Researcher: What chemical problem does this site pose for a binder? The target is an SCP domain-containing protein from Streptomyces, and the binder is a nanobody.

Modeller: The site is a patchwork. Target loops present aromatic rings, Y23 and F24, beside polar S25, H26 and T27. A strand through Y48 and E50 offers more ring surface and an open backbone edge, and the helix residues G71, H72 and N75 lie close by. A binder has to cover greasy rings while giving polar groups and bare backbone something to bond with. Everything here, structures and outcomes alike, comes from a structure prediction model; no assay has measured any of it.

Researcher: These are the starting sequences, each numbered sequentially along its chain.

Target: MTSNDLLATAAQRHSADMASRDYFSHTSPDGTDPGDRITAAGYRWSTYGENIAKGQRTPADVMKSWMDSPGHRANILNCSFKEMGIGKQDSGGGPVWTQKFGAR

Starting nanobody, the first reference: QVQLQESGGGLVQAGGSLRLSCAASGSISDNVIMGWYRQAPGKQRELVAHSYDEGGTYYADSVKGRFTISRDNAKNTVYLQMNSLKPEDTAVYYCNADLEGYTPNDGDYWGQGTQVTVSS

Structure prediction before any mutation:
């Protein structure tokens, strides 16, 4: 799996939005979903995935937490995904993380 | 596949109370984020409250102190206790379940909604 700048842009935007509007969900308060966000960033996808996390201080900590969670781990291990991007935004309750996966 | 069923909506006078319930069926883990959105006519859908992790909750500023979300994990059911209701709370309330890892096929799920109408 290789990094992709469009997926990273969408991931950063979602982390920033969750921090700014103080929510924690794959679906924004306006009803926008993860596919809408990568499409808006210009990523043309055949499939995608998303993991989110809140509170972990380092990439290693968040990766460990995702790998310990069956649903999050399934995205990380999914061989159908070819590209990935990650975003992080500091907030009052700790950093908010978004991991985006995709294939074109 | 997950199905969500809301209940408890209705017509109530301002200052009154309602309790919404949302039961999830199908394959759902205890770690699912469950909560409520609402949509009034002509407005965008907005997040009202959700429950995540043990003890973690979110409330929109417009409902803080008046609404309480609770969850019965044994029944995969989330409740929204709505007190001190105002006409501004009039909307269709949708239950939502966000699964842990999101994909197009295993993303989030929505109920069909339950109408809450608060008369002045």
């Amino acid at each position: 799996m290789t990094s992709n700048d469009l997926l990273a842009t969408a991931a950063q935007r979602h982390s920033a939005d969750m921090a700014s509007r103080d929510y924690f969900s794959h679906t924004s308060p306006d009803g926008t979903d993860p596919g809408d966000r990568i499409t808006a960033a210009g990523y043309r996808w055949s499939t995608y995935g998303e993991n989110i996390a809140k509170g972990q201080r380092t990439p290693a900590d968040v990766m460990k937490s995702w790998m310990d969670s069956p649903g999050h781990r399934a995205n990380i291990l999914n061989c159908s995904f070819k590209e990935m991007g990650i975003g992080k935004q500091d907030s009052g309750g700790g950093p908010v993380w978004t991991q985006k996966f995709g294939a074109r | 596949q997950v199905q969500l069923q809301e209940s408890g909506g209705g017509l109530v006078q301002a200052g009154g109370s309602l309790r919404l319930s949302c039961a999830a069926s199908g394959s759902i883990s205890d770690n699912v984020i469950m909560g409520w959105y609402r949509q009034a006519p002509g407005k965008q859908r907005e997040l009202v409250a959700h429950s995540y992790d043990e003890g973690g909750t979110y409330y929109a500023d417009s409902v803080k102190g008046r609404f309480t979300i609770s969850r019965d994990n044994a029944k995969n059911t989330v409740y929204l206790q709505m007190n001190s209701l105002k006409p501004e709370d009039t909307a269709v309330y949708y239950c939502n379940a966000d699964l842990e890892g999101y994909t197009p096929n295993d993303g989030d799920y929505w109920g069909q909604g339950t109408q809450v109408t608060v008369s002045s």

Modeller: In the model, CDR3 does much of the work. Binder Y102 lies against target H26, P34, Y48 and E50, and its backbone bonds with E50 and N75. Binder D98 and E100 add hydrogen bonds to the loops and the helix. From CDR2, H50 and Y52 meet target F24, and Y58 meets Y23.

Researcher: Start in CDR3. Which direction does the affinity for the target move with L99R and Y102F together?

Modeller: Nowhere, by prediction; it stays put, and the reference is unchanged. F102 still covers target H26, P34 and Y48 and keeps the backbone pairing with E50, though the backbone bond to N75 disappears. Binder E100 also loses its hold on G71. R99, like L99, only grazes H26. Phenylalanine keeps tyrosine's ring, which probably explains why so much of the contact survives.

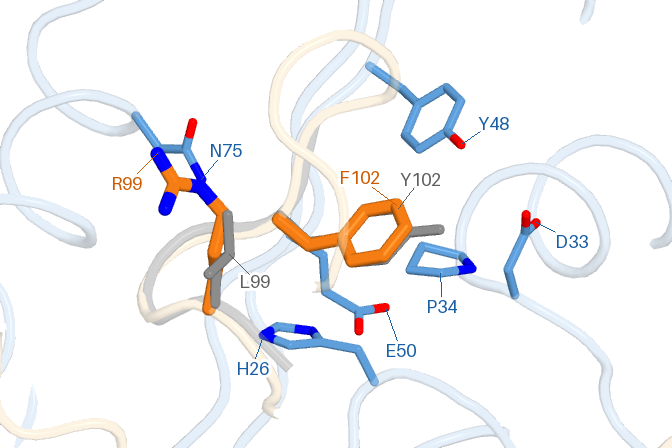
Close-up of L99R and Y102F near target H26, P34, Y48, E50 and N75, with the old side chains gray, the new ones orange and the target's residues blue. The close-ups each come from a single predicted structure, whose polar contacts are dashed; a bond that most other predictions lack is treated as absent in the text.

Researcher: Now CDR2. Were the binder to carry Y52N and Y58R, how would it fare against the target relative to the reference?

Modeller: Likely worse than the reference, which stays. In the reference, Y52 rests on target F24 and Y58 on Y23. The model finds no placement for N52 or R58 that it trusts, so no new contacts can be read. Both substitutions remove an aromatic ring that faces a target ring, a plausible cause, but the pair can't be split.

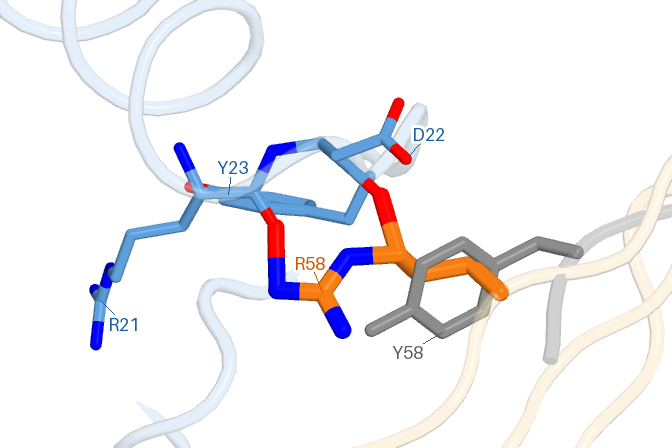
Close-up of Y58R near target R21, D22 and Y23.

Researcher: Label the D98R, P104G mutant as gain, loss or neutral with respect to binding. Both positions are in CDR3.

Modeller: Loss, by prediction, so the reference holds. The D98 side chain bonds to target S25 and to the backbone of H26, while P104 lies on Y48. Neither replacement settles into a reliable position. Arginine reverses the charge at 98 and glycine has no side chain to cover Y48, so either change could contribute.

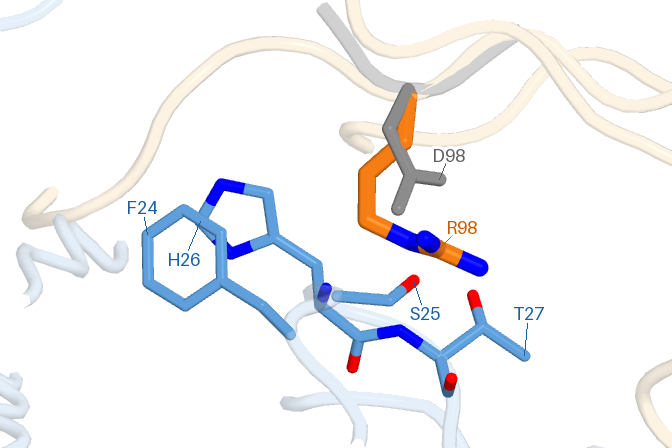
Close-up of D98R, laid onto the earlier design's pose, near target F24, S25, H26 and T27.

Researcher: Say we engineer Y58M, D98P and G101K into the binder. Gain, loss, or no real change in binding?

Modeller: Loss, and a large one by prediction; the reference stays. Y58 and D98 give up the contacts already described. G101, also in CDR3, sits lightly among target E50, N51, G71, H72 and N75. The new side chains have no dependable modelled pose. Proline can't replace the hydrogen bonds of the D98 side chain, which may be part of the cause, but three changes arrive at once.

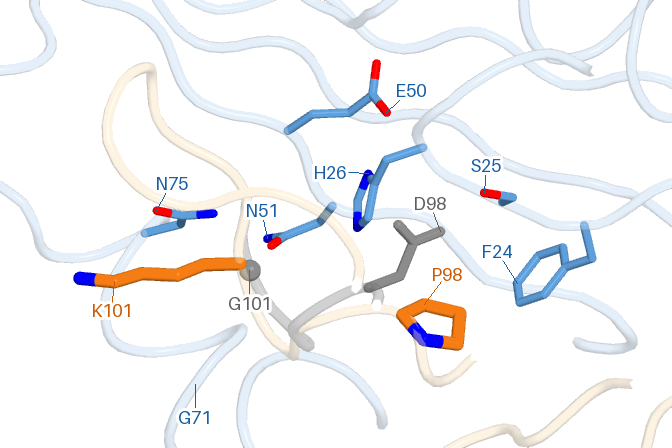
Close-up of D98P and G101K near target S25, H26, E50, N51, G71 and N75.

Researcher: Which direction does the affinity move with D98R, G101T and Y102E, all in CDR3?

Modeller: Downward, by prediction, and the reference is kept. The mutant puts at risk the D98 bonds to the S25–H26 loop and the broad contact of Y102 with H26, P34, Y48 and E50. None of the three new residues can be placed with confidence. E102 swaps a ring for a negative charge beside the target's own E50, which is likely unfavorable, though its share of the loss is unknown.

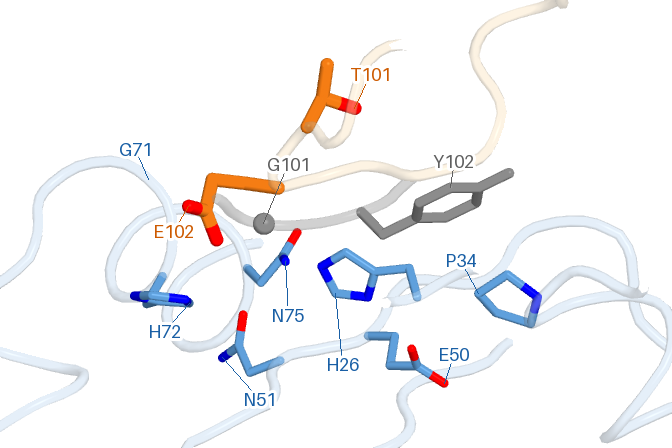
Close-up of G101T and Y102E near target H26, P34, E50, N51, G71, H72 and N75.

Researcher: Were the binder to carry Y58W and G101L, how would it fare relative to the reference?

Modeller: Likely worse than the reference, which doesn't change. W58 is still aromatic and could in principle cover target Y23 as Y58 does, but the model gives no firm pose for it or for L101. Leucine adds bulk where glycine has no side chain, close to five target residues, so crowding is a reasonable suspicion rather than a finding.

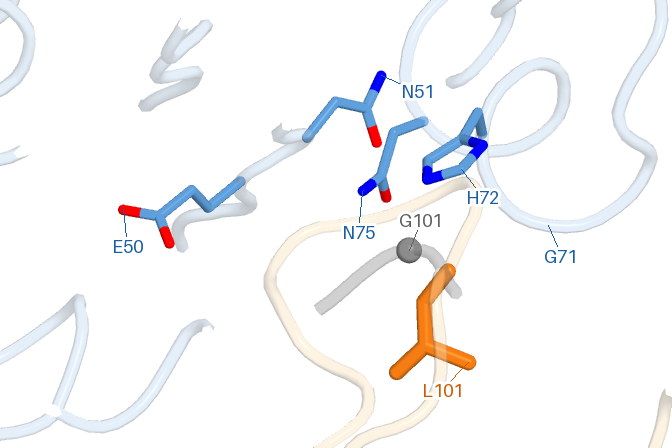
Close-up of G101L, laid onto the earlier design's pose, near target E50, N51, G71, H72 and N75.

Researcher: Label the L99D, Y102H mutant as gain, loss or neutral.

Modeller: Loss, by prediction; the reference remains. L99 makes only slight contact with target H26, so there is little to lose there. Y102 has much more at stake: the packing on H26, P34 and Y48 and the backbone bonds to E50 and N75. Histidine's ring is smaller and more polar than tyrosine's, and probably covers that surface less well. The mutant's own contacts remain unresolved.

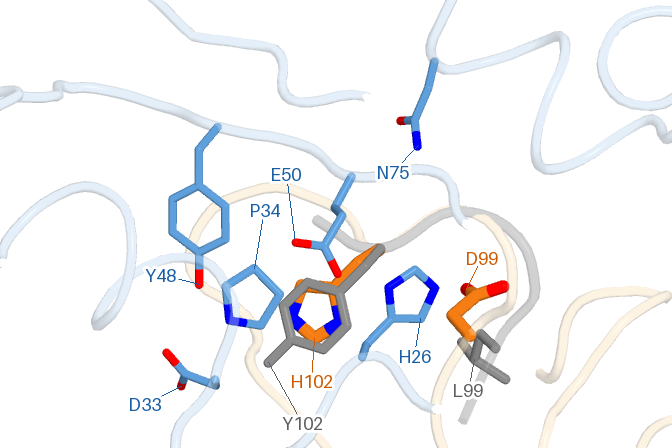
Close-up of L99D and Y102H near target H26, D33, P34, Y48, E50 and N75.

Researcher: Say we engineer Y58F and Y102L into the binder. Gain, loss, or no real change?

Modeller: Loss, by prediction, and the reference stands. F58 differs from Y58 only by a missing hydroxyl, so it could still cover target Y23. L102 is greasy but has no ring to lay against H26, P34 and Y48. That makes position 102 the likelier culprit, but with no trustworthy pose for either residue, this is inference.

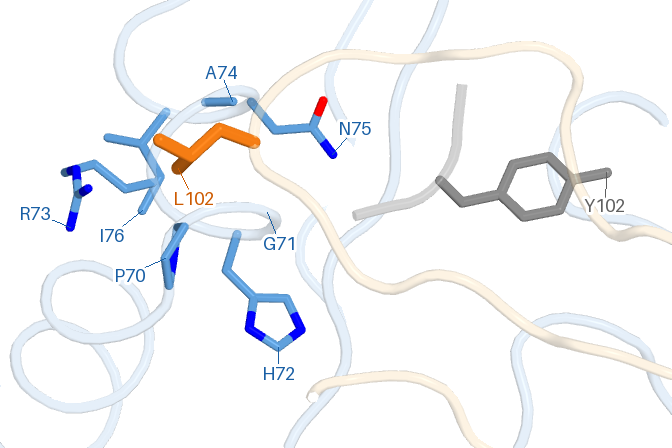
Close-up of Y102L, laid onto the earlier design's pose, near target G71, H72 and N75.

Researcher: Keep Y58F, but pair it with Y102Q. Which direction does the affinity move?

Modeller: Downward again, by prediction, with the reference unchanged. Q102 can form hydrogen bonds but offers no aromatic face to target H26, P34 and Y48. Neither a greasy chain nor a polar one makes up for Y102 here, at least alongside F58. Since both mutants carry F58, its own effect stays hidden, and the new contacts can't be read.

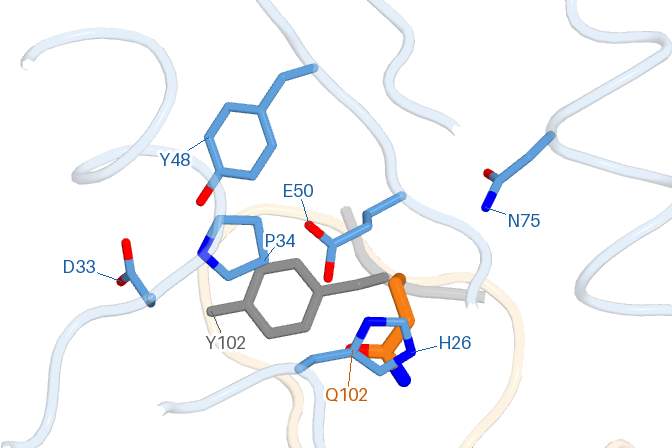
Close-up of Y102Q near target H26, D33, P34, Y48, E50 and N75.

Researcher: Move along CDR3. Were the binder to carry T103Q and P104F, how would it fare relative to the reference?

Modeller: Likely better than the reference, so this mutant becomes the new reference. T103 only brushes target Y48, G49, N75 and F81, whereas the Q103 side chain hydrogen-bonds to N75. P104 touches Y48 alone; F104 covers both W45 and Y48, and its backbone pairs with that of Y48. A larger aromatic surface against two target rings probably helps, but the two substitutions aren't tested apart.

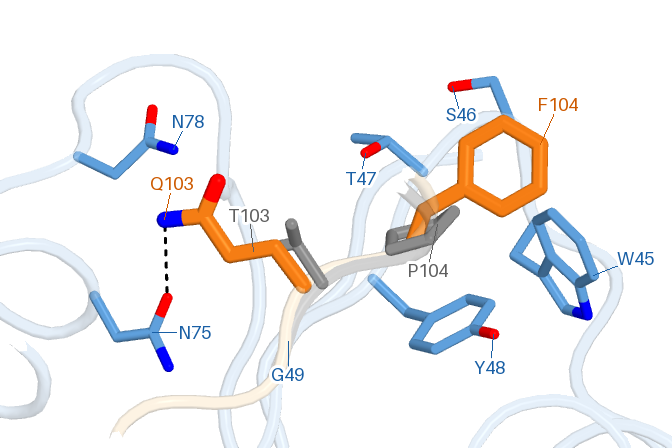
Close-up of T103Q and P104F near target W45, Y48, G49 and N75.

Researcher: From that new reference, label the Y102D, F104G mutant as gain, loss or neutral.

Modeller: Loss, a large one by prediction; the reference with Q103 and F104 stays. The mutant removes two neighboring rings, Y102 over target H26, P34 and Y48, and F104 over W45 and Y48. A short acid and a glycine can't cover that surface, which is the likely reason. Neither new residue has a pose worth reading.

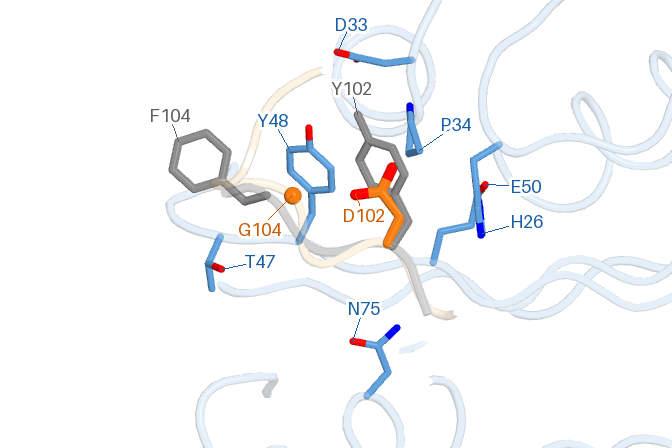
Close-up of Y102D and F104G near target H26, P34, Y48, E50 and N75.

Researcher: Say we engineer G101L, Q103P and F104L into the binder. Gain, loss, or no real change?

Modeller: Loss, again large by prediction, and the reference is kept. Proline has no side-chain group to renew the Q103 bond to target N75, and L104 lacks the ring that F104 lays on W45 and Y48. L101 also adds bulk beside the helix. Any of these could matter; the model places none of them reliably, so the blame can't be divided.

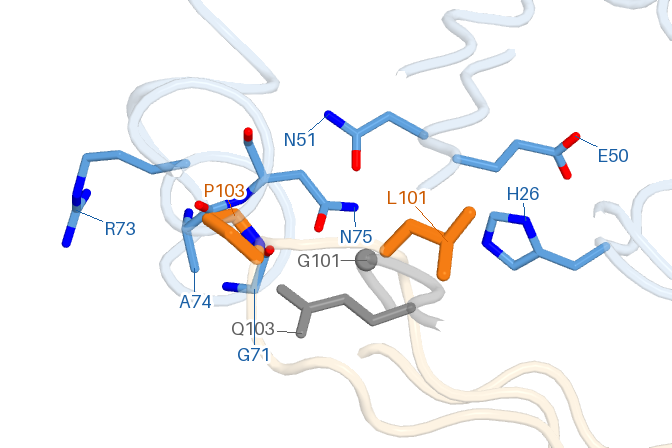
Close-up of G101L and Q103P, laid onto the earlier design's pose, near target H26, E50, N51, G71 and N75.

Researcher: Which direction does the affinity move with Y58E and Y102H?

Modeller: Downward, and far, by prediction. The reference doesn't move. In it, Y58 touches target D22 as well as Y23, so E58 would bring a negative charge up to an acidic residue, a likely penalty. H102 again stands in for the larger tyrosine ring. The predictions don't say which substitution costs more, and the mutant's contacts are undefined.

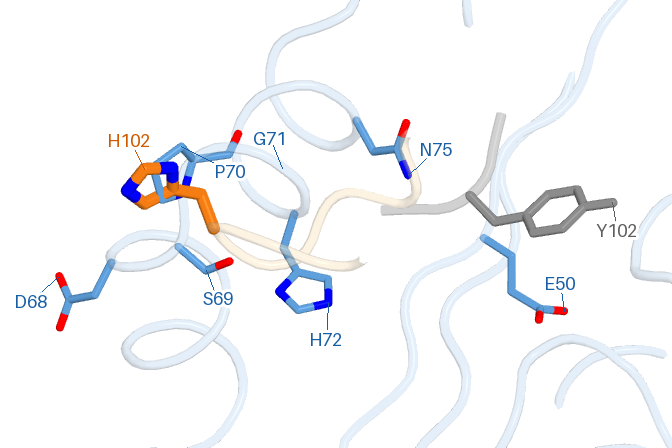
Close-up of Y102H, laid onto the earlier design's pose, near target E50, G71, H72 and N75.

Researcher: Were the binder to carry H50F, D98S and Y102K, how would it fare relative to the reference?

Modeller: Likely far worse than the reference, which stays. The H50 side chain bonds to the backbone of target F24 while also resting on its ring; F50 could keep the ring contact but not the bond. S98 is polar but lacks aspartate's charge and reach, and K102 has no ring. Three established contacts are disturbed together, with no clear pose to show what replaces them.

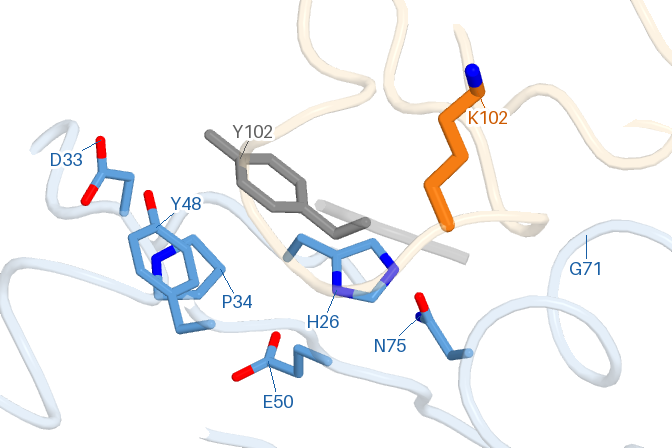
Close-up of Y102K, laid onto the earlier design's pose, near target H26, P34, Y48, E50 and N75.

Researcher: Label the L99I, G101S mutant. These look like mild changes.

Modeller: Loss, and a large one by prediction; the reference holds. The old contacts hardly explain it, since L99 just reaches target H26 and G101 only skims H26, E50, N51, G71, H72 and N75. One possibility is that even serine's small side chain is too much at 101, but L99I isn't ruled out. The model offers no dependable pose to decide it.

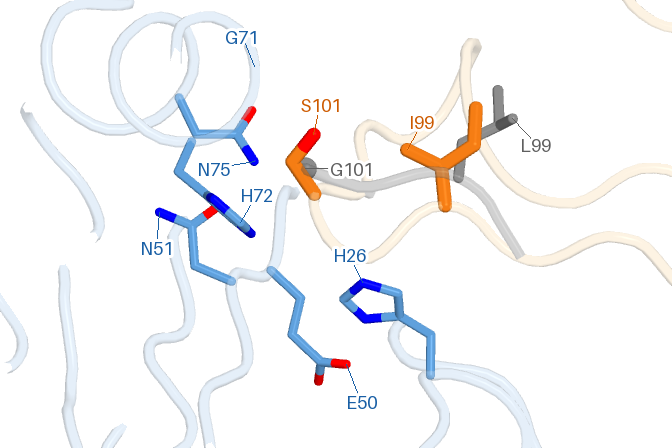
Close-up of L99I and G101S near target H26, E50, N51, G71, H72 and N75.

Researcher: Say we engineer Y58D, G101P and Y102N into the binder. Gain, loss, or no real change?

Modeller: Loss, large by prediction, so the reference stays. D58 and N102 are both small and polar where the reference has tyrosines, one on target D22 and Y23, the other on H26, P34, Y48 and E50. Losing two rings is the simplest explanation. G101P may add to it, but no separate test shows that, and the new residues can't be located with confidence.

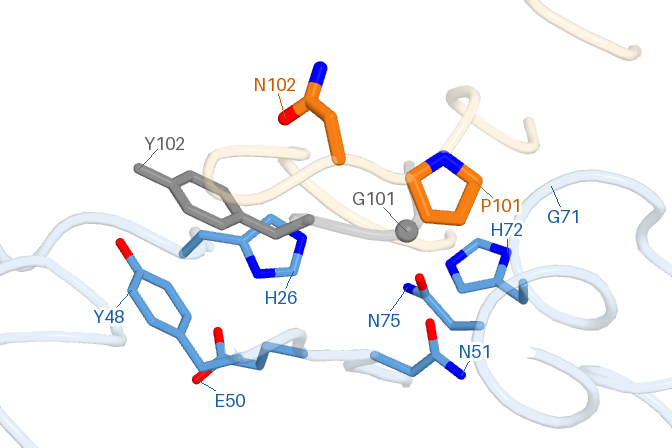
Close-up of G101P and Y102N near target H26, Y48, E50, N51, G71, H72 and N75.

Researcher: Which direction does the affinity move with D98S, G101R and Q103F?

Modeller: Downward, by a large margin in the prediction, and the reference is unchanged. Y102 and F104 are both intact here, so keeping those rings isn't enough. F103 can't form the side-chain bond that Q103 makes to target N75, S98 is a weaker stand-in for D98, and R101 puts a long chain where glycine had none. Their shares can't be separated, and none is confidently placed.

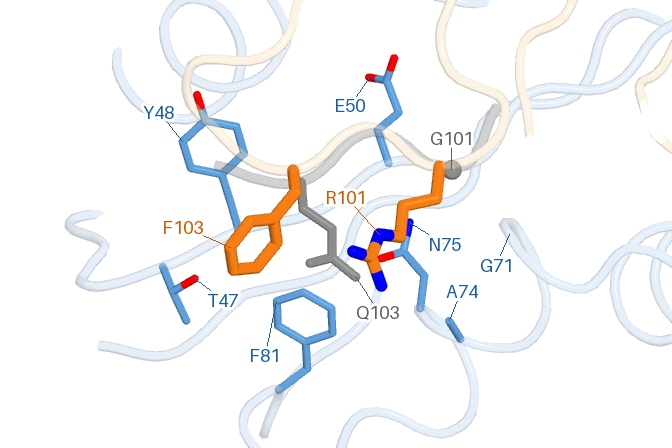
Close-up of G101R and Q103F near target Y48, E50, G71, N75 and F81.

Researcher: Were the binder to carry Y52W in CDR2 with E100R and D108G in CDR3, how would it fare relative to the reference?

Modeller: Likely far better than the reference, and it becomes the new one. W52 still covers target F24 and now lies along K54, where Y52 had a hydrogen bond. E100 gives up its side-chain bonds to S69 and the G71 backbone, but binder D30, in CDR1, takes up both. R100 rests on H72, and its backbone bonds to H26 and H72. G108 drops the D108 bond to T27, evidently an affordable loss in this company. Tryptophan's larger ring surface may help, but no single substitution can claim the gain.

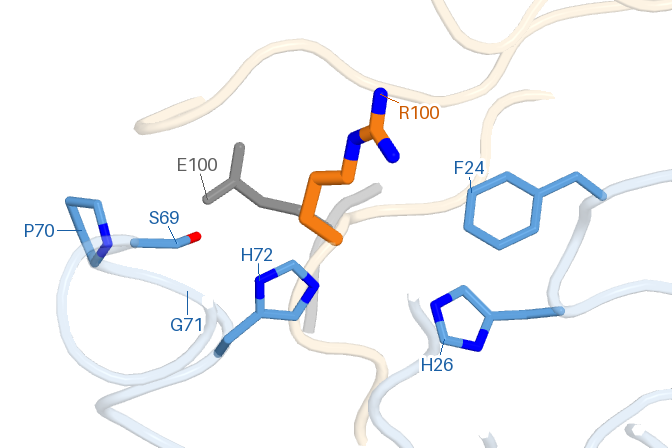
Close-up of E100R near target H26, S69, G71 and H72.

Researcher: So which design stands as the best overall?

Modeller: This last one, carrying Y52W, E100R, T103Q, P104F and D108G. It is predicted to bind far better than the start, and its modelled interface is confident. Whether it binds in reality is unknown.

Best design: QVQLQESGGGLVQAGGSLRLSCAASGSISDNVIMGWYRQAPGKQRELVAHSWDEGGTYYADSVKGRFTISRDNAKNTVYLQMNSLKPEDTAVYYCNADLRGYQFNDGGYWGQGTQVTVSS

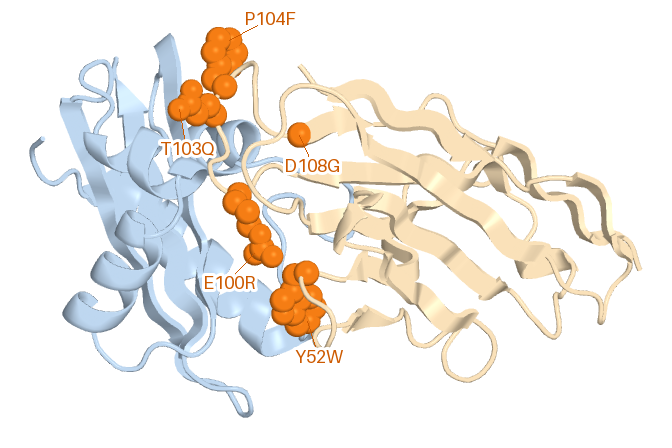
The whole final complex, with the target pale blue, the binder pale orange, and the side chains that differ from the start shown as orange spheres.

Researcher: What, then, does this target want from a binder?

Modeller: The predictions favor rings over rings. Position 102 needs a large aromatic: tyrosine serves throughout, phenylalanine holds level alongside L99R, and every acidic, basic, amide, leucine or histidine replacement sits in a losing mutant. Position 104 favors phenylalanine against target W45 and Y48, while glycine and leucine there appear only in losses. Position 52 favors an aromatic over F24, with tryptophan in the best design and asparagine in a loser.

Researcher: And the polar positions?

Modeller: Keep aspartate at 98 for the S25–T27 loop; arginine, proline and serine all come with losses. Glutamine at 103 suits target N75, whereas proline and phenylalanine there accompany losses. H50 is best left to bond with the F24 backbone, though only one mutant tests it. At 100, arginine works when D30 can cover S69 and G71.

Researcher: What should be avoided?

Modeller: Avoid adding a side chain at G101; every one tried, small or large, lands in a losing mutant. Leave Y58 on target Y23 too, since no replacement appears in a gain. The doubt is that all these substitutions were made in company, so these are consistent patterns, not isolated effects. Testing them singly is the natural next step.